# Minibinder substitutions against a GST C-terminal domain-containing protein

The target is a GST C-terminal domain-containing protein from *Amorphochlora amoebiformis*.

Target sequence: MYRGPMDASLRADQLKSVKSYLDFLEHLLSDPKAPGADTPAADGPFCAGSKPSLGDLVAYPTFVFIDYMLPKKFGWKDVFETRPGLARWWDAMNHWEPASRVGDEVTEALISWDNDGRWERVGIEEQVKTSTNLQWSFD

Starting minibinder: MSLRERIRRALRRMRGSPFGRFQRAVFRLFFKSHDPPSEEEERRVARRFERFAERLAELAAEEEEEES

Here is the predicted structure of the unmutated complex.
Amino acid sequence: MYRGPMDASLRADQLKSVKSYLDFLEHLLSDPKAPGADTPAADGPFCAGSKPSLGDLVAYPTFVFIDYMLPKKFGWKDVFETRPGLARWWDAMNHWEPASRVGDEVTEALISWDNDGRWERVGIEEQVKTSTNLQWSFD
Amino acid sequence: MSLRERIRRALRRMRGSPFGRFQRAVFRLFFKSHDPPSEEEERRVARRFERFAERLAELAAEEEEEES
């Protein structure tokens, strides 16, 4: 039994969840008193301080992905404009050569998915075009 | 324990972190479907992103050795 891709209203709700996660991560990066193994530290641009650590390594490929996809598919303007902790982090990661190298590999995968028609097949672009009563950008 | 095994164990520990939860929310948005073939694709993408993180960790470790 085929059910097809995610419903438009459910997808718009999931975008709202992503916005909530971005705001939460910004809070963690901007709070100098946020402790914990995976909680961003106050004294540097990276999650745990002045040097990259595990949190940065997990997060960075996903941020490359959404920096490409959210503007391109859903019309978000800038994930980082209202989130200065994330913006500082993003700048630091992009100036770190190992991260930049992996980011290029993620971008190659994204371009390949576009070229293969992946997002057209799942109906994202048609949903955004035709469901004008839903909110698609939460930047 | 090998470098690769140490990296994998450390990254597995991050699954419950705020960043791990964020990543899963993103993957659900773009790759989740009601169809079984889409579920397999979702798992394949998750493994691909684990490999991106592993590669980044390996490059970071190589950089640190060269600086020491």

Every structure and binding outcome here comes from prediction, and none has been measured.

## Helix 2 of the binder

Design 1 makes A25→G in the starting binder, where the alanine rests against target Y21. Predicted binding is essentially unchanged, and the start remains the running best. The glycine only grazes target Q14, so the methyl group's contact with the tyrosine appears dispensable.

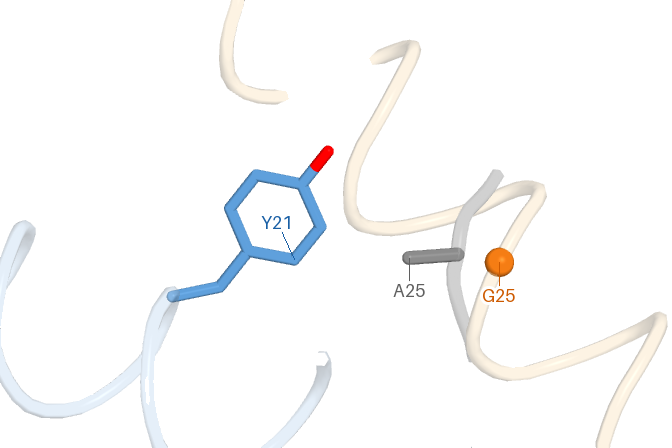
Binder A25→G beside target Y21, with the old side chain gray, the new one orange and target residues blue. The close-ups each come from a single predicted structure, whose polar contacts are dashed; some don't hold up in repeat predictions, and the text doesn't count them.

Design 2 tries F22→R, replacing a ring that sits among target Y21, L22, L25, T62, F63 and I66. Predicted binding is much weaker. The arginine touches only target Y21 and F24. A charged group is costly to bury, so it probably cannot stand in for the ring in this largely hydrophobic pocket.

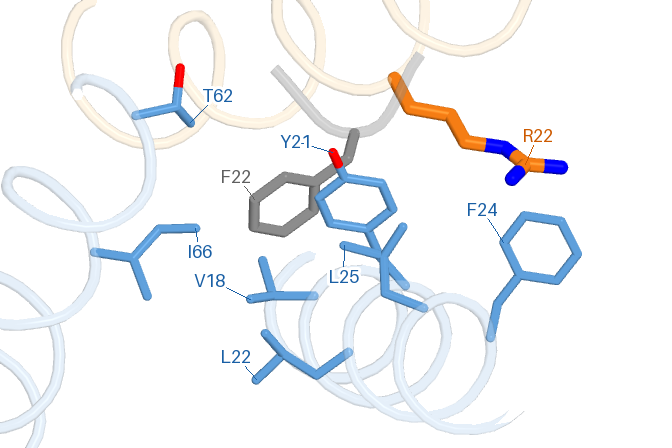
Binder F22→R with target Y21, L22, F24, L25, T62 and I66.

Design 3 carries L29→F. The leucine lies against target R11, Q14 and L15, and its backbone hydrogen-bonds to that arginine. Predicted binding is stronger, and this becomes the running best. The phenylalanine keeps those contacts and also reaches target F74, W76 and I124, likely filling aromatic-lined space that leucine leaves open.

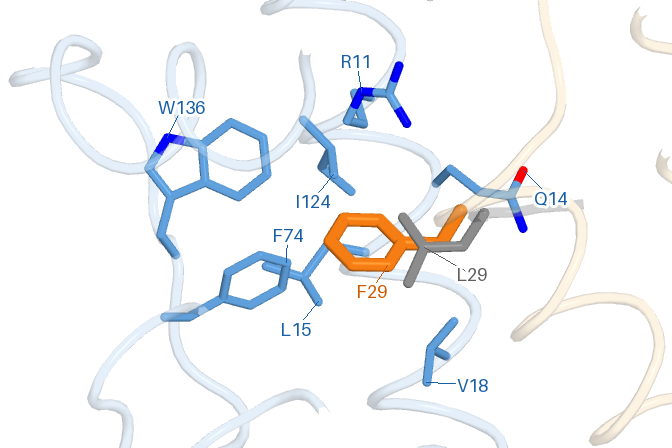
Binder L29→F with target R11, Q14, L15, F74 and I124.

## Helices 2 and 3 and the loop between them

Design 4 adds A25→D/F52→L/R55→K/A57→V to the running best. A25 touches target V18 and Y21, and F52 covers target P61, V102, E105 and V106. R55 forms a salt bridge with target E105, while A57 just brushes target L57. The result is far weaker predicted binding. No reliable pose emerges, so the new contacts are unknown. A carboxylate beside nonpolar groups and the loss of the ring at 52 are both plausible causes.

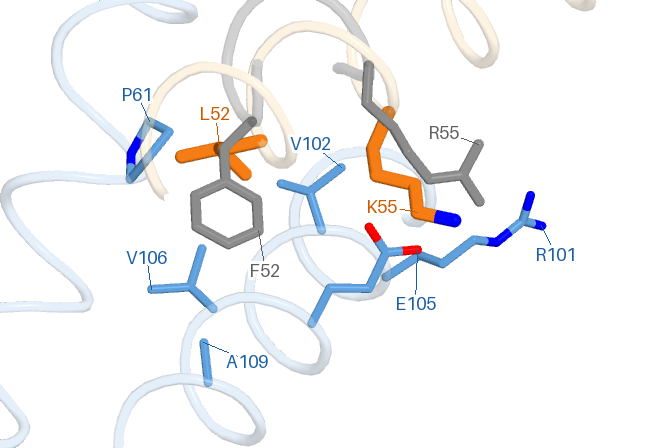
Binder F52→L and R55→K with target P61, R101, V102, E105 and V106.

Design 5 combines F29→L/F30→M/A57→M/L59→Q. F29 occupies the site by target F74 and W76, and F30 meets target F65, M69, F74 and I124. A57 is near target L57, and L59 leans on target P98. Predicted binding weakens sharply. L29 lacks the contacts with target W76 and I124, M30 keeps only target F65, and Q59 makes just glancing contact. M57 does settle against target L54 and L57. Design 3 suggests that reverting position 29 accounts for some of the loss, and thinner packing at 30 may add to it.

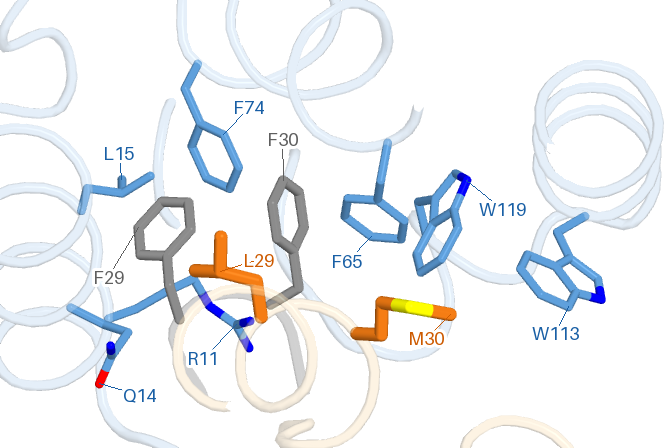
Binder F29→L and F30→M with target R11, Q14, L15, F65 and F74.

Design 6 introduces Q23→R/K32→P/S38→I/V45→T. Q23 hydrogen-bonds to target T62, while K32, S38 and V45 touch target M6, Y2 and W113, respectively. This design has stronger predicted binding and takes over as the running best, carrying all four substitutions forward along with F29.

R23 gives up the hydrogen bond and hardly reaches the target. P32 lies against target I124 and Q127, and I38 against target V122. T45 stays on target W113 and adds a hydrogen bond to target R118. Nonpolar packing around the loop, a stiffer backbone from proline and the threonine hydroxyl could each help, but none is tested alone.

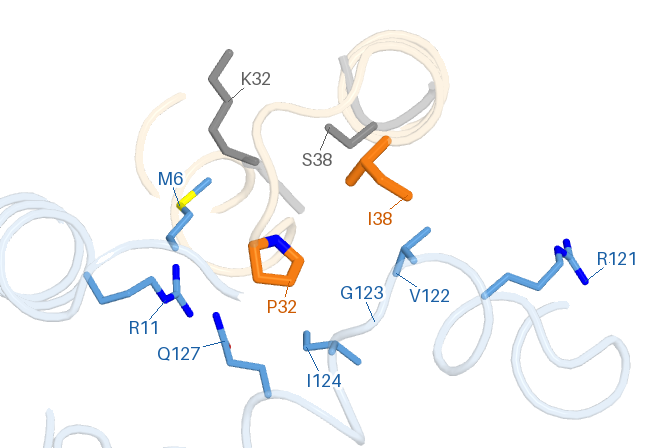
Binder K32→P and S38→I with target M6, V122, I124 and Q127.

Design 7 makes E41→S/R44→D/F52→E/L59→I. E41 forms a salt bridge with target R118 and touches target V122, whereas R44 has no consistent partner. F52 covers the patch around target V102, and L59 meets target P98 and R101. Predicted binding is considerably weaker. S41 loses the salt bridge, although D44 makes a new one to the same arginine, and I59 keeps only target P98. E52 puts a negative charge among target P61, V102 and V106 and close to target E105. That mix of burial and repulsion is a likely contributor.

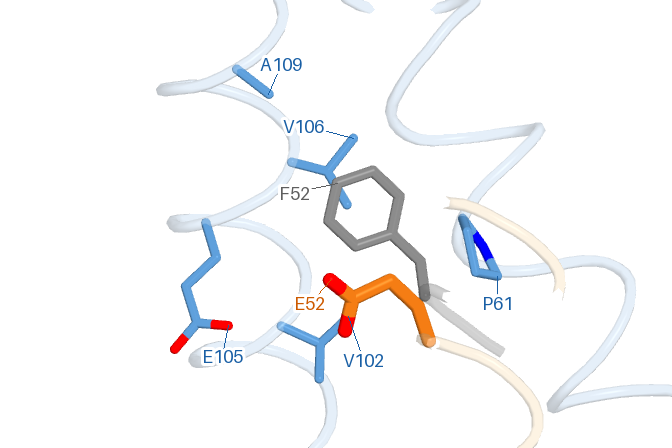
Binder F52→E with target P61, V102, E105 and V106.

Design 8 tests A25→E/R28→L/F52→V/L56→N. A25 rests on target Y21, R28 skims target R11 and Q14, and F52 lies over target P61 and V106. L56 nestles among target L57, Y60, W96, P98, A99 and V102. Much weaker predicted binding follows. The binder cannot be placed with confidence. Shrinking 52 and making 56 polar may undo helix 3's hydrophobic grip, though the other substitutions could share the blame.

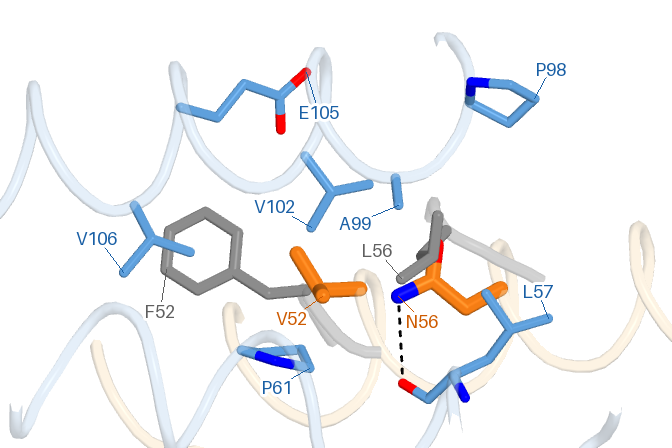
Binder L56→N and F52→V with target L57, P61, P98, A99, V102 and V106.

Design 9 brings together F19→D/F22→A/V26→Y/R44→E. F19 contacts target L25, L28, C47, G55 and V58, and F22 fills its pocket by target F63. V26 sits on target T62, F65 and I66, while R44 has no regular contact. Predicted binding is weaker by a wide margin. The binder shifts, D19 and A22 have no lasting contacts, and Y26 only grazes target L25. E44 forms a salt bridge with target R118, which seems a poor trade for so much nonpolar packing.

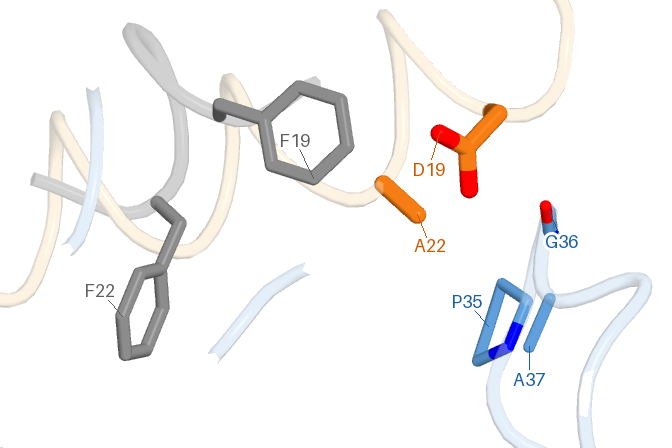
Binder F22→A and F19→D with target P35, G36 and A37.

Design 10 changes a loop residue, F31→W, where the phenylalanine lies against target W119 and V122. Predicted binding holds level, and design 6 stays the running best. Tryptophan meets the same residues, suggesting that the site has room for a larger ring but little more to offer it.

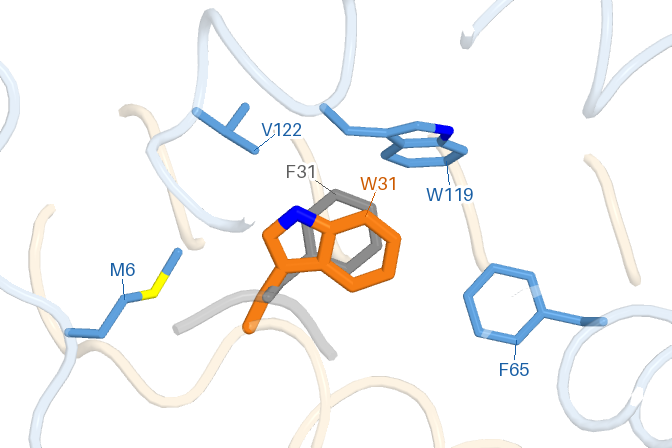
Binder F31→W with target M6, F65, W119 and V122.

Design 11 has F19→I/F52→G/L56→V/A57→N. F19 spans the surface from target L25 to V58, F52 and L56 both bear on target V102, and A57 lightly touches target L57. Here predicted binding is far weaker. There is no dependable pose to inspect. Smaller side chains at 19, 52 and 56 probably leave gaps under both helices, and glycine may also loosen helix 3.

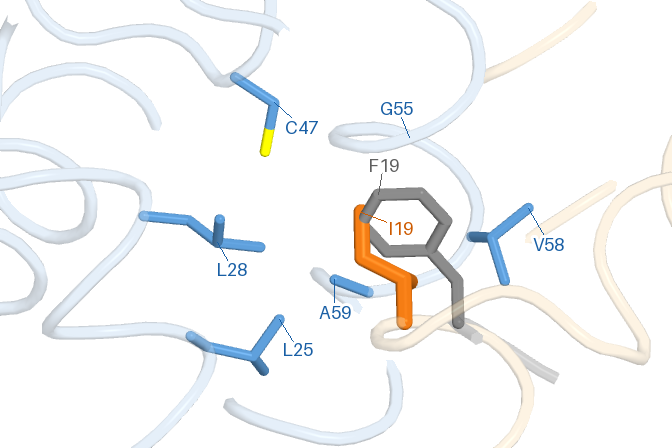
Binder F19→I with target L25, L28, C47, G55 and V58.

Design 12 makes R28→Y, at an arginine that only skims target R11 and Q14. Predicted binding is weaker. The tyrosine lies against target Q14. Elsewhere, binder R21 loses its hydrogen bond to target Y21 and binder F30 leaves target L70, while binder A25 and V26 gain target V18. These mixed changes do not clearly explain the result.

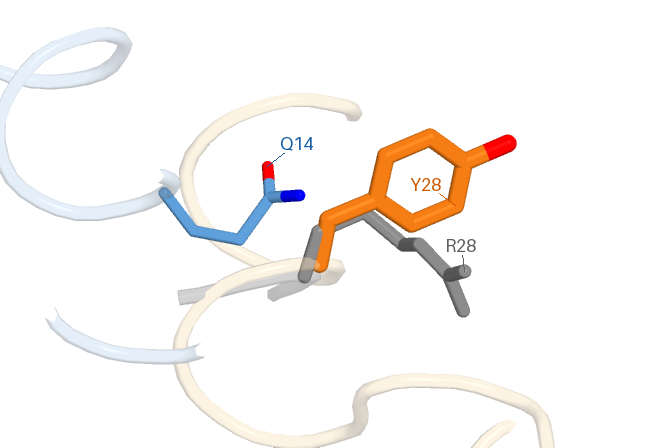
Binder R28→Y beside target Q14.

Design 13 applies F19→S/E41→L/R55→S/A60→L. F19 occupies the hydrophobic surface by target L25 and V58. E41 and R55 form salt bridges with target R118 and E105, respectively, and A60 touches target W96. Predicted binding becomes much weaker. No trustworthy pose is found. Losing the ring and both charge pairs could explain this, as could crowding at 60, and the effects cannot be separated.

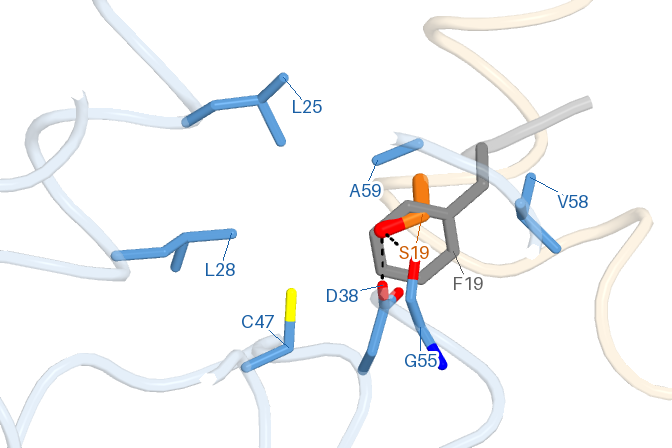
Binder F19→S with target L25, L28, C47, G55 and V58.

Design 14 tries F29→Y. In the running best, the ring contacts target R11, Q14, L15, F74, W76 and F138. Predicted binding is about the same, and the substitution is not kept. Tyrosine retains the backbone hydrogen bond and the contacts with target R11, Q14 and L15, but exchanges the other aromatic partners for target W136. Taken with design 3, this suggests that either ring suits the site better than leucine does.

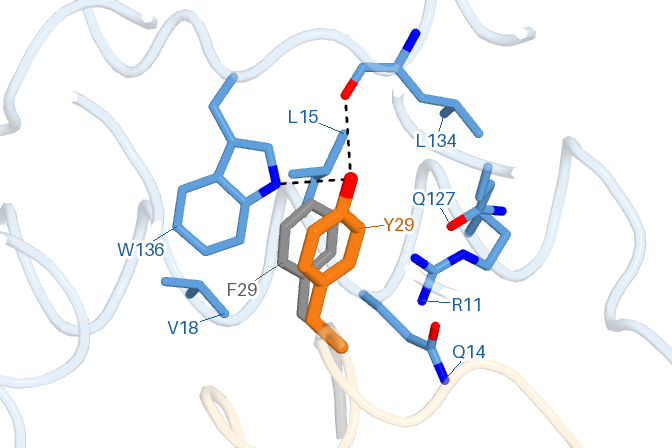
Binder F29→Y with target R11, Q14, L15 and W136.

Design 15 makes V26→P, where valine sits on target T62, F65 and I66. The outcome is much weaker predicted binding. Proline touches the same residues, so its own contacts do not account for the loss. It has no amide hydrogen to donate and probably strains helix 2 between F22 and F29. In keeping with that, binder R21 loses its hold on target Y21.

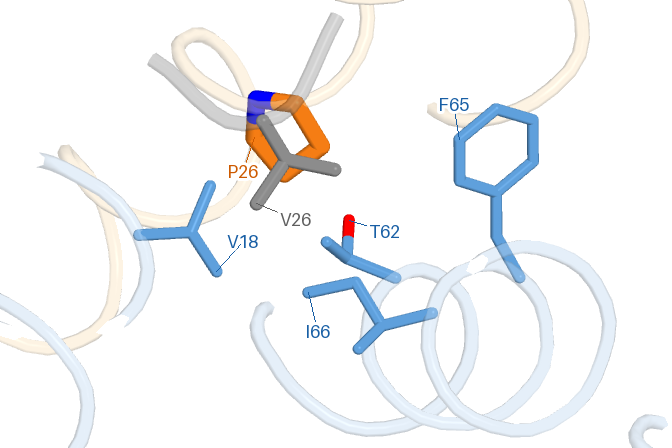
Binder V26→P with target V18, T62, F65 and I66.

## The ends of helix 3

Design 16 carries I38→F, at an isoleucine that touches target V122. Predicted binding shows no real change, and the running best stands. The ring finds the same valine and no further partner, so extra bulk seems to add little here.

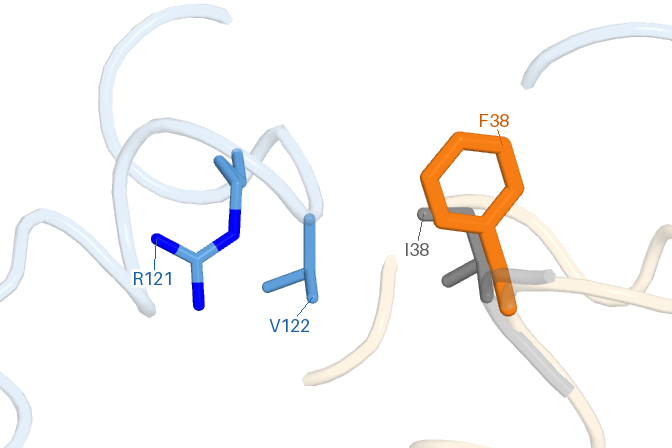
Binder I38→F with target R121 and V122.

Design 17 tests E63→Q. The glutamate hydrogen-bonds to target W96 and rests on target P98. Predicted binding stays where it was, and the glutamate is retained. Glutamine preserves both interactions, which suggests that they do not need a negative charge.

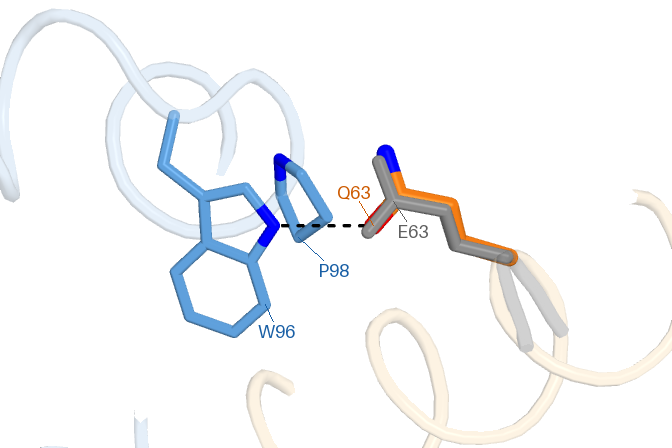
Binder E63→Q with target W96 and P98.

## The complex and the target's preferences

The best overall is design 6, which differs from the start by Q23→R/L29→F/K32→P/S38→I/V45→T. Its predicted binding is much stronger than the starting binder's, and its interface is modelled with confidence.

Final minibinder: MSLRERIRRALRRMRGSPFGRFRRAVFRFFFPSHDPPIEEEERRTARRFERFAERLAELAAEEEEEES

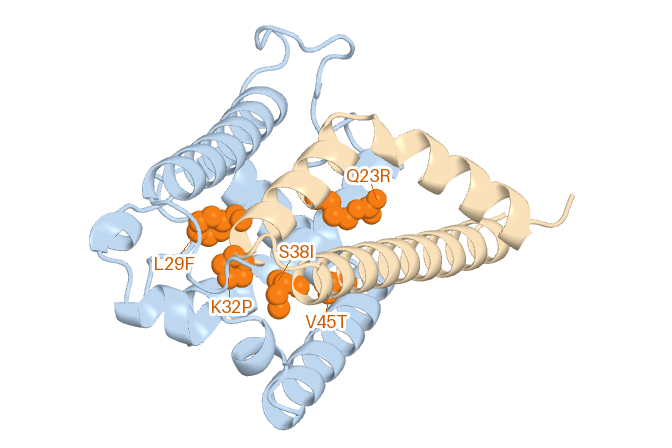
The whole final complex, with the target pale blue, the binder pale orange and side chains that differ from the start as orange spheres.

The predictions favor a hydrophobic, largely aromatic face on the binder's helix 2. Single substitutions give the clearest guidance: phenylalanine over arginine at 22, in the pocket by target L22, F63 and I66; valine over proline at 26; and phenylalanine or tyrosine over leucine at 29, beside target L15.

They also favor keeping binder F19 against target L25 and V58, F30 against target F65 and M69, and F52 and L56 around target V102. Every design that replaces one of these has much weaker predicted binding, though always with other substitutions present. Binder F49, on target P61, F65 and W113, belongs to the same face but is untested.

Around this core, the favored design pairs binder E41 with target R118 and binder R55 with target E105, and includes R23, P32, I38 and T45, which are supported only as a group. There is latitude in the binder for glycine at 25, tryptophan at 31, phenylalanine at 38 and glutamine at 63. The predictions argue against charged or smaller side chains at the hydrophobic anchors, proline in the middle of helix 2 and tyrosine at 28.